User: The target is thioredoxin from Agaricomycetes: MTVTVISSLEQFHEVINGDKPVIIDFWATWCGPCKVISPIFEKLAEQFPDAGYYKVDVDEQNEIAQEVSVRAMPTFMAFKNGQKVKEVVGANPSGLQTLISSVTTPSQ

The starting minibinder has 86 residues: EKLSRRERRRREAILLLRQLFRRAQYFANTFQVFLELKKNNDDDDDDGDDDDDDDDEWDREFLEYAVDFLRSMKEKLSKVIRLLKQ

Backbone model:
Amino acid sequence: MTVTVISSLEQFHEVINGDKPVIIDFWATWCGPCKVISPIFEKLAEQFPDAGYYKVDVDEQNEIAQEVSVRAMPTFMAFKNGQKVKEVVGANPSGLQTLISSVTTPSQ
Amino acid sequence: EKLSRRERRRREAILLLRQLFRRAQYFANTFQVFLELKKNNDDDDDDGDDDDDDDDEWDREFLEYAVDFLRSMKEKLSKVIRLLKQ
Repeated sequence: MTVTVISSLEQFHEVINGDKPVIIDFWATWCGPCKVISPIFEKLAEQFPDAGYYKVDVDEQNEIAQEVSVRAMPTFMAFKNGQKVKEVVGANPSGLQTLISSVTTPSQ
Repeated sequence: EKLSRRERRRREAILLLRQLFRRAQYFANTFQVFLELKKNNDDDDDDGDDDDDDDDEWDREFLEYAVDFLRSMKEKLSKVIRLLKQ
């Protein structure tokens, strides 16, 4: 169990300003594809442990979703030092793996 | 302090309407992304053995959830209309 729920805007800001990359799953309960890709996200989180992994329910955390401009679900965003550096929109397992590996692998 | 029944219903209807529109926008954008991803998958599948239909578990589950979501939206919209007509 490596994916943590973000429960407030304050927690969101603490998490993204931490000392390692953070990957956040923006999802909604009515979003079937969100639930289908979730196990894949969990597996990737175990495979790439050098990042923090979190999820945000956009209906419960509308302020977070607006701040980062979520438009569709699922959206995965990678943050470094409080800044969004990459995102993948839609249930795209290969894109998600590429996003995670790119921020957890040293730049060439 | 003293909120009339009409005022409480109006506030509830406005809140529901705002939630409805926000969810509908997310859903429409999500559905558009889903259709784009499916189109790309069909182009990559060179063997009609996928049957070009919705054999992908993702496609079928998303479409079923889309219908259920729309039914839920219809129900909530009916509530908004009822609140506003009172």

Where is the site?

Expert: It spans the target's T29 to V36, patches from V58 to Q66, the V70 to M73 loop, and V89 to A91. The structures and binding outcomes here are all predictions, with no experimental measurements behind them.

User: Any binding benefit from swapping the binder's V to H at position 33 and F to Y at position 62?

Expert: The starting design, our incumbent, has no reliable docking, so the contacts of V33 in helix 1 and F62 in helix 2 are unknown. No benefit or harm is predicted. Placement stays uncertain, and the incumbent remains.

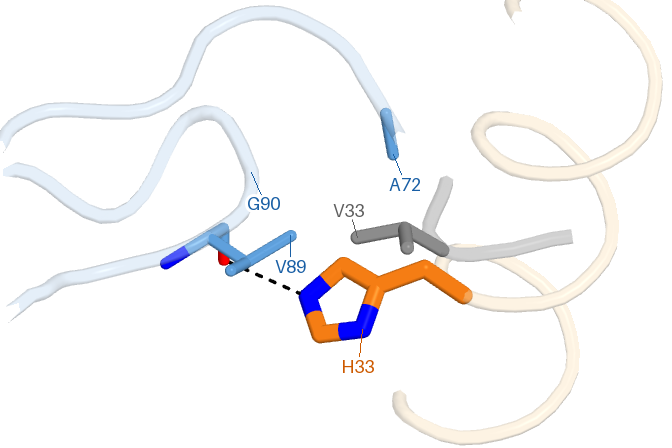
V to H at position 33 near target A72, V89 and G90, with the old side chain gray, the new orange and target residues blue. In every panel, a dashed line is a polar contact in that particular model; only those that persist from model to model count as bonds in the text.

User: Real talk, is F to V at position 27 with Y to S at position 65 bad news?

Expert: Neither helical ring has a known partner. It's neutral news for predicted binding. Shrinking both leaves the docking unresolved.

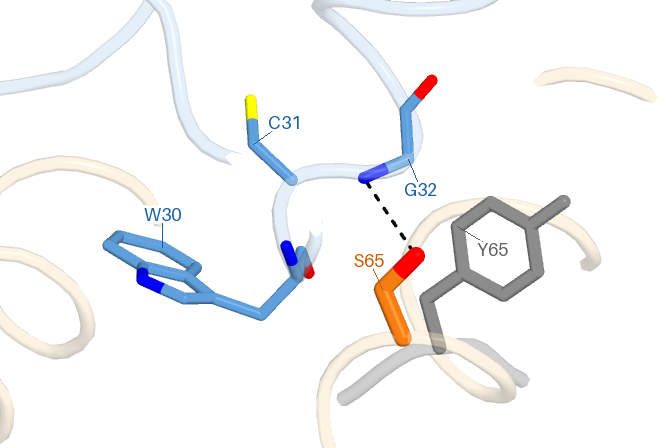
Y to S at position 65, near target W30, C31 and G32.

User: What's R to M at position 23 with D to S at position 51 likely to do?

Expert: R23 in helix 1 and D51 in the binder's loop have no assignable contacts. Likely nothing changes. Removing both charges produces no convincing modelled interface.

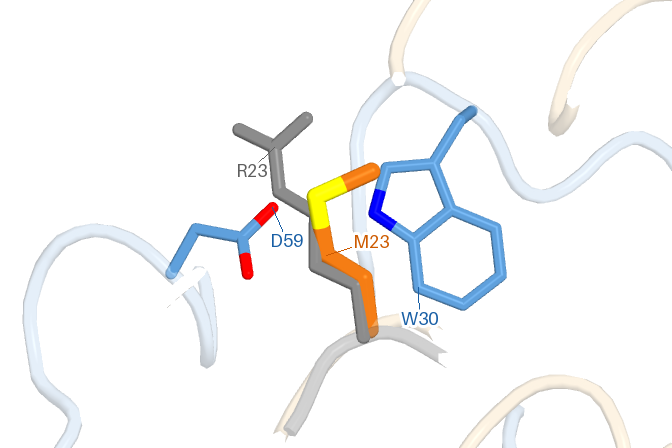
R to M at position 23, near target W30 and D59.

User: Any benefit from F to I at position 27 and T to I at position 30?

Expert: Both sit in helix 1, partners unknown. None: the pair is a predicted liability. Without trustworthy docking, the cause is unclear.

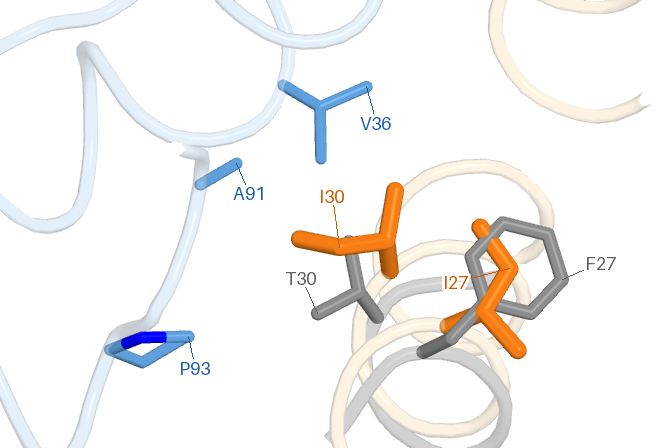
T to I at position 30 and F to I at position 27, the old binder overlaid on the new pose, with target V36, A91 and P93.

User: Is R to K at position 23 with T to V at position 30 bad news?

Expert: Their original contacts are likewise undefined. Yes, predicted binding suffers, with no dependable interface to explain why.

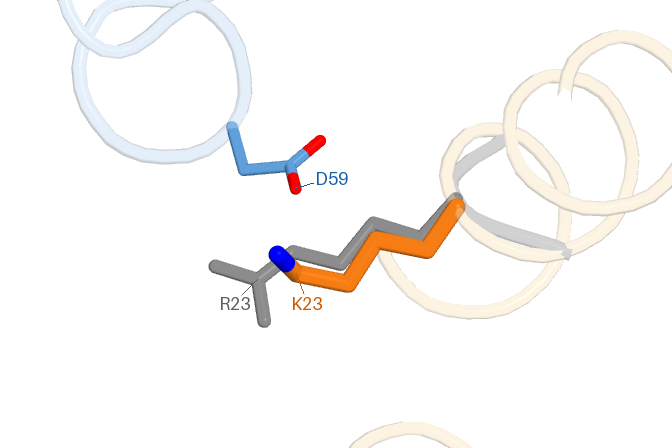
R to K at position 23, the old binder overlaid on the new pose, with target D59.

User: What should R to E at position 23 and V to I at position 33 do?

Expert: Neither old residue can be placed against the target. These swaps likely diminish binding. The model remains too uncertain to say why, and the start is still the incumbent.

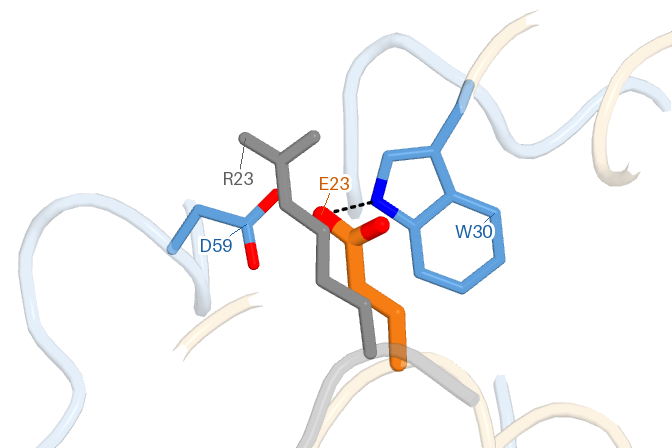
R to E at position 23, near target W30 and D59.

User: Any benefit from E to L at position 61 and Y to T at position 65?

Expert: Both lie in helix 2, without established contacts. Yes, a predicted benefit, making this the incumbent. L61 rests against target G32, P33 and V36, while T65 meets target W30 and hydrogen-bonds to the G32 backbone. Leucine plausibly suits this nonpolar patch better than glutamate, and compact threonine may let the helix approach closely. Either swap could be responsible.

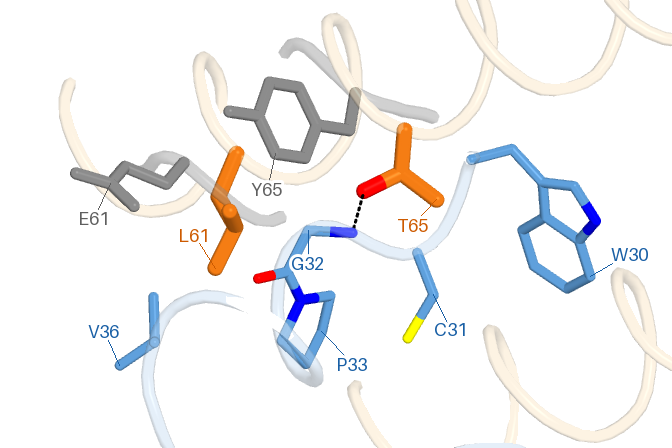
Y to T at position 65 and E to L at position 61, with target W30, G32, P33 and V36.

User: Is Y to R at position 26 with D to I at position 49 bad news?

Expert: Y26 contacts target W30, V58, V70, R71 and M73; loop residue D49 has no lasting partner. No, good news: predicted binding rises, and both swaps carry forward. R26 keeps the last three contacts and hydrogen-bonds to the target's V70 backbone, while binder Q19 gains target N62. I49 stays unengaged, so arginine's bond is a plausible, though unisolated, cause.

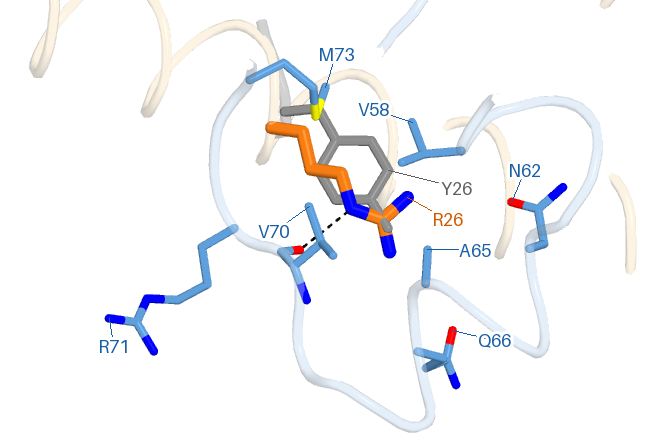
Y to R at position 26, with target V58, V70, R71 and M73.

User: What's Q to N at position 19 with D to I at position 68 likely to do?

Expert: Q19 touches target N62, and D68 in helix 2 touches target W30. They likely weaken binding. N19 hydrogen-bonds to N62 and I68 retains W30, but binder R23 loses W30. That loss, or removing an acid near target K35, may outweigh the new bond.

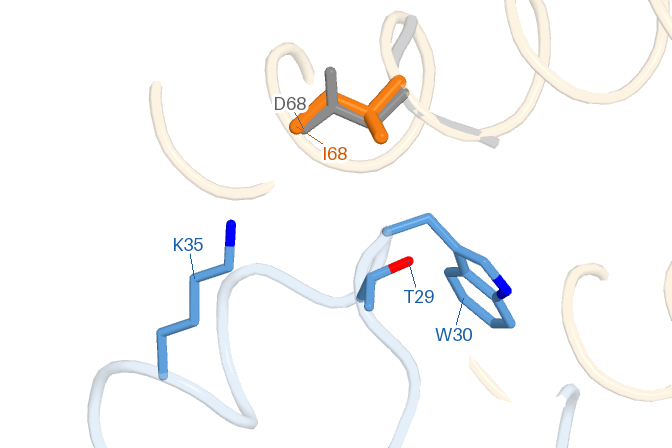
D to I at position 68, with target T29, W30 and K35.

User: Any benefit from R to K at position 23 and R to M at position 26?

Expert: R23 lies against target W30 and salt-bridges target D59; R26 holds the target's V70 loop. None, it's a predicted liability. K23 keeps the bridge without the packing, and M26 loses the backbone bond and target R71. Binder L37 gains target A91, but binder R22 loses its bond to target Q66. Lost hydrogen bonding may contribute, since methionine's side chain has no donor.

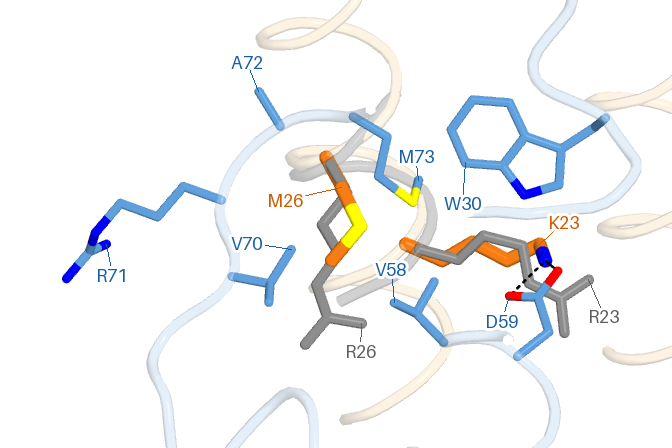
R to M at position 26 and R to K at position 23, with target W30, D59, V70 and M73.

User: Real talk, is R to W at position 26 with S to V at position 72 bad news?

Expert: R26 bonds to target V70, and S72 in helix 2 grazes target W30. Yes, predicted binding suffers badly. W26 keeps that bond and contacts target W30, V58, A65, R71 and M73. However, V72 disengages, binder Q19 loses target N62, and binder R23 loses W30. Either substitution might shift the helices.

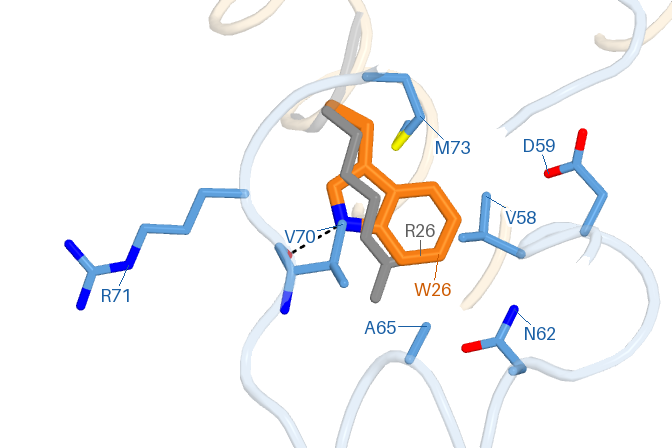
R to W at position 26, with target V58, A65, V70, R71 and M73.

User: What should F to V at position 27 and T to M at position 65 do?

Expert: Both touch target W30, and T65 bonds to the target's G32 backbone. Expect much weaker binding. Both replacements still reach W30; M65 adds target C31 but loses the bond. Binder W58 replaces L61 on target P33, and packing against target N62 and D59 is lost. The longer methionine may crowd the site, though losing the phenyl ring could also matter.

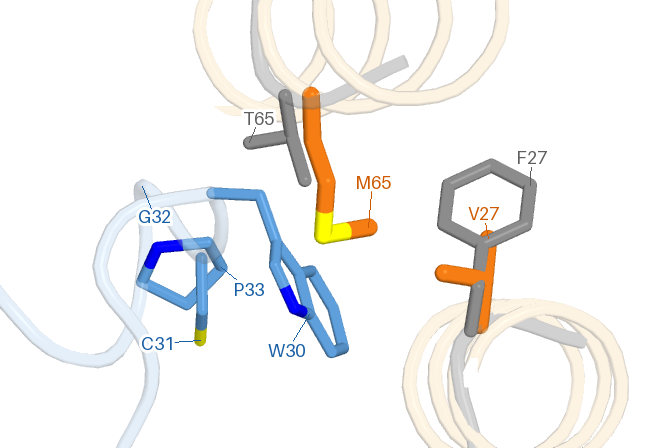
T to M at position 65 and F to V at position 27, with target W30, C31, G32 and P33.

User: Any benefit from Q to E at position 19 and R to Y at position 23?

Expert: Q19 meets target N62, and R23 meets target W30 and D59. None, it's a large predicted liability. E19 only brushes N62, which now bonds to binder R26. Y23 touches D59 but loses the salt bridge and W30. Adding an acid while removing a positive charge probably suits the surroundings of acidic D59 poorly.

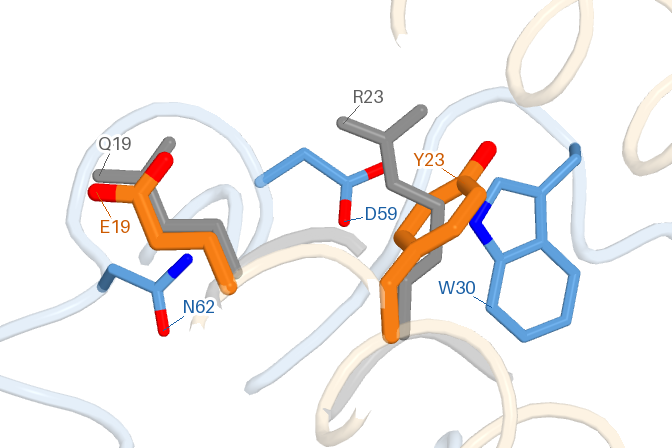
R to Y at position 23 and Q to E at position 19, with target W30, D59 and N62.

User: Is R to F at position 26 with N to Y at position 29 bad news?

Expert: These helix 1 residues hydrogen-bond to the target backbone, R26 at V70 and N29 at R71. Yes, predicted binding falls sharply. F26 adds target W30 and V58, and Y29 still touches target R71 and A72, but both bonds vanish. Binder R22 also loses its bond to target Q66 and replaces Q19 on target N62. Aromatic packing seems a poor substitute for these polar links.

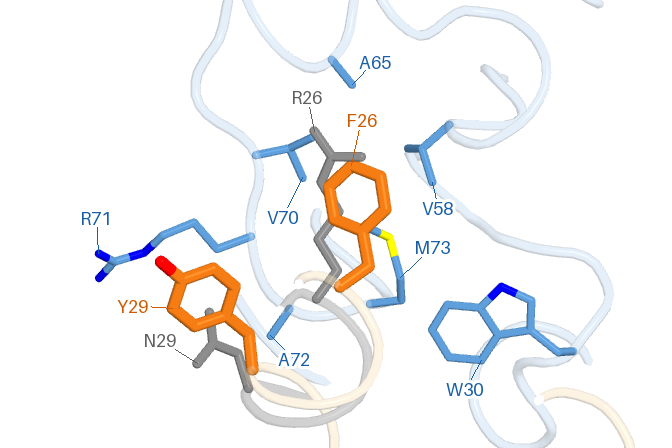
R to F at position 26 and N to Y at position 29, with target W30, V58, V70, R71 and A72.

User: What's R to I at position 22 with R to H at position 26 likely to do?

Expert: R22 bonds to target Q66, and R26 to target V70. Likely nothing, so the incumbent stays. I22 loses contact, while H26 keeps the backbone bond and adds target W30 and V58. Histidine may stand in for arginine, with the Q66 link either dispensable or compensated.

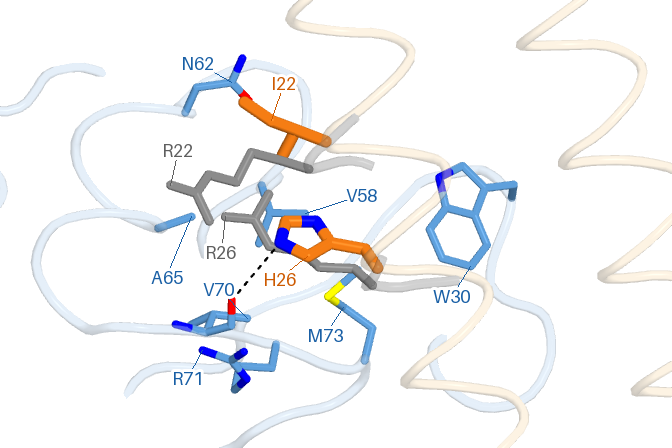
R to H at position 26 and R to I at position 22, with target W30, V58, V70 and M73.

User: Any benefit from L to R at position 15 and F to M at position 34?

Expert: Neither helix 1 residue consistently touches the target. Yes, a predicted benefit, and this variant becomes the incumbent. M34 reaches target P33 and binder L37 gains target A91, while R15 stays unengaged. Flexible methionine may fit against proline better than a rigid ring does, though R15 could help indirectly.

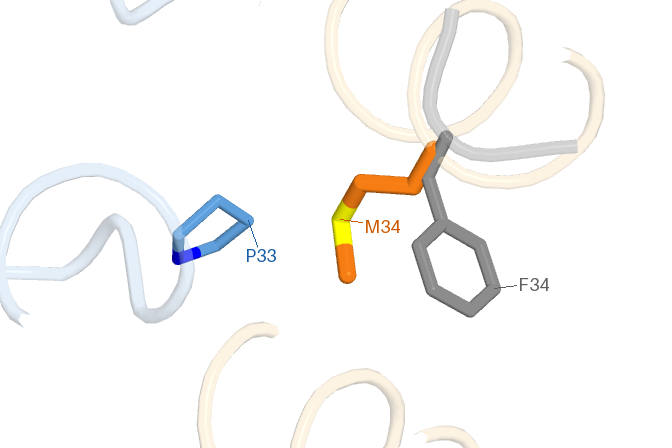
F to M at position 34, with target P33.

User: Is S to V at position 72 with K to R at position 79 bad news?

Expert: S72 skims target W30; K79, further along helix 2, has no regular partner. Yes, predicted binding suffers greatly. Neither replacement holds a contact. Binder R23 and R26 gain hydrogen bonds to the target's D59 backbone and N62, respectively, but binder Q19, R23 and L37 lose packing. Branched valine may disturb the helix or its seating; the contacts alone don't explain so large a drop.

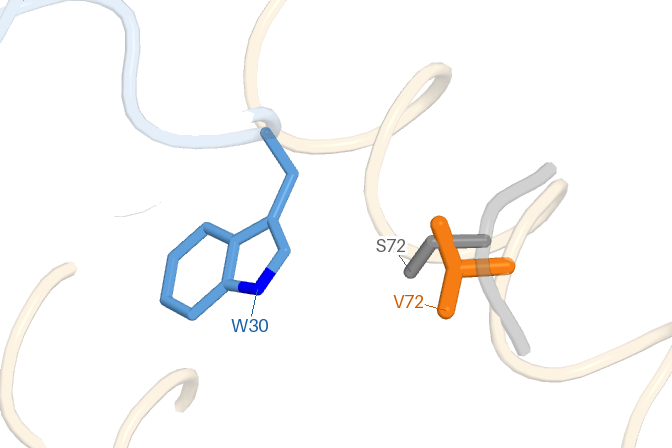
S to V at position 72, with target W30.

User: What should R to W at position 26 and S to V at position 72 do on this incumbent?

Expert: R26 still holds the target's V70 loop, and S72 brushes target W30. Expect greatly diminished binding. W26 again packs broadly and keeps its bond, but V72 disengages and binder Q19, R23 and L61 lose contacts. Valine here accompanies large predicted losses with or without tryptophan, making it the likelier cause.

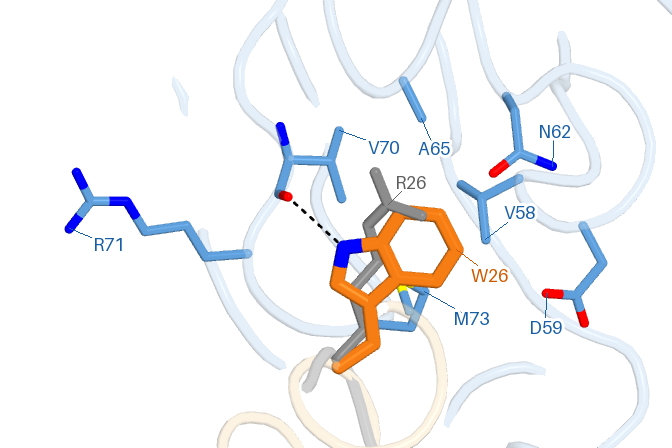
R to W at position 26, with target V58, A65, V70, R71 and M73.

User: Any benefit from R to A at position 23 and L to E at position 37?

Expert: R23 engages target W30 and D59; L37 in helix 1 covers target G90 and A91. No predicted benefit, no harm, so the incumbent stays. A23 makes only glancing contact, while E37 touches G90 and hydrogen-bonds to the A91 backbone. That bond may offset the lost salt bridge, or the bridge may matter little.

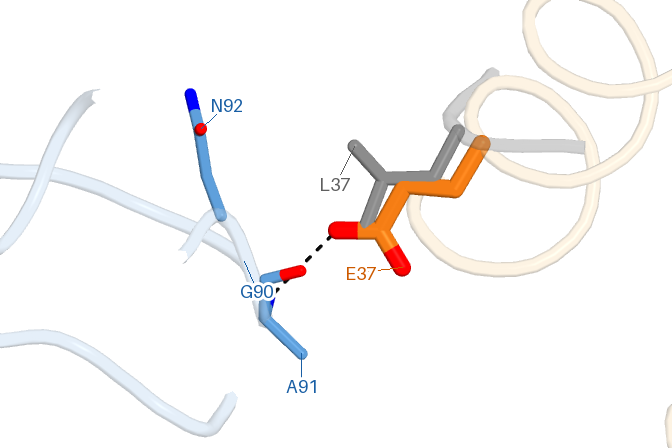
L to E at position 37, with target G90, A91 and N92.

User: Which design comes out best, and what does this target want?

Expert: The best design is: EKLSRRERRRREAIRLLRQLFRRAQRFANTFQVMLELKKNNDDDDDDGIDDDDDDDEWDRLFLETAVDFLRSMKEKLSKVIRLLKQ

It carries R15, R26, M34, I49, L61 and T65, with a confidently modelled interface and far better predicted binding than the start.

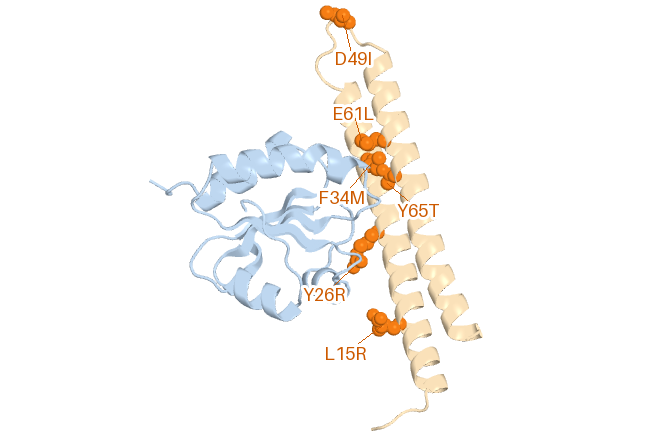
The final complex, target pale blue and binder pale orange, with side chains that differ from the start as orange spheres.

User: What do the predictions favor at each position?

Expert: They favor surrounding target W30 with binder R23, F27, T30, T65, D68 and F69. Nonpolar binder M34 and L61 cover target P33, while binder V33 and L37 meet target V89 to A91.

They also favor polar side chains at the binder positions that bond to the target's backbone: arginine or histidine at 26 for V70, asparagine at 29 for R71, and threonines at 30 and 65 for M73 and G32. Binder R23 and D68 complement the charges of target D59 and K35, though positions 22, 23 and 37 show some tolerance.

Because the swaps come in pairs, individual blame is tentative. Still, the predictions favor keeping serine over valine at 72, and avoiding methionine at 65 with valine at 27, an acid at 19 with tyrosine at 23, and replacements at 26 and 29 that give up backbone hydrogen bonds.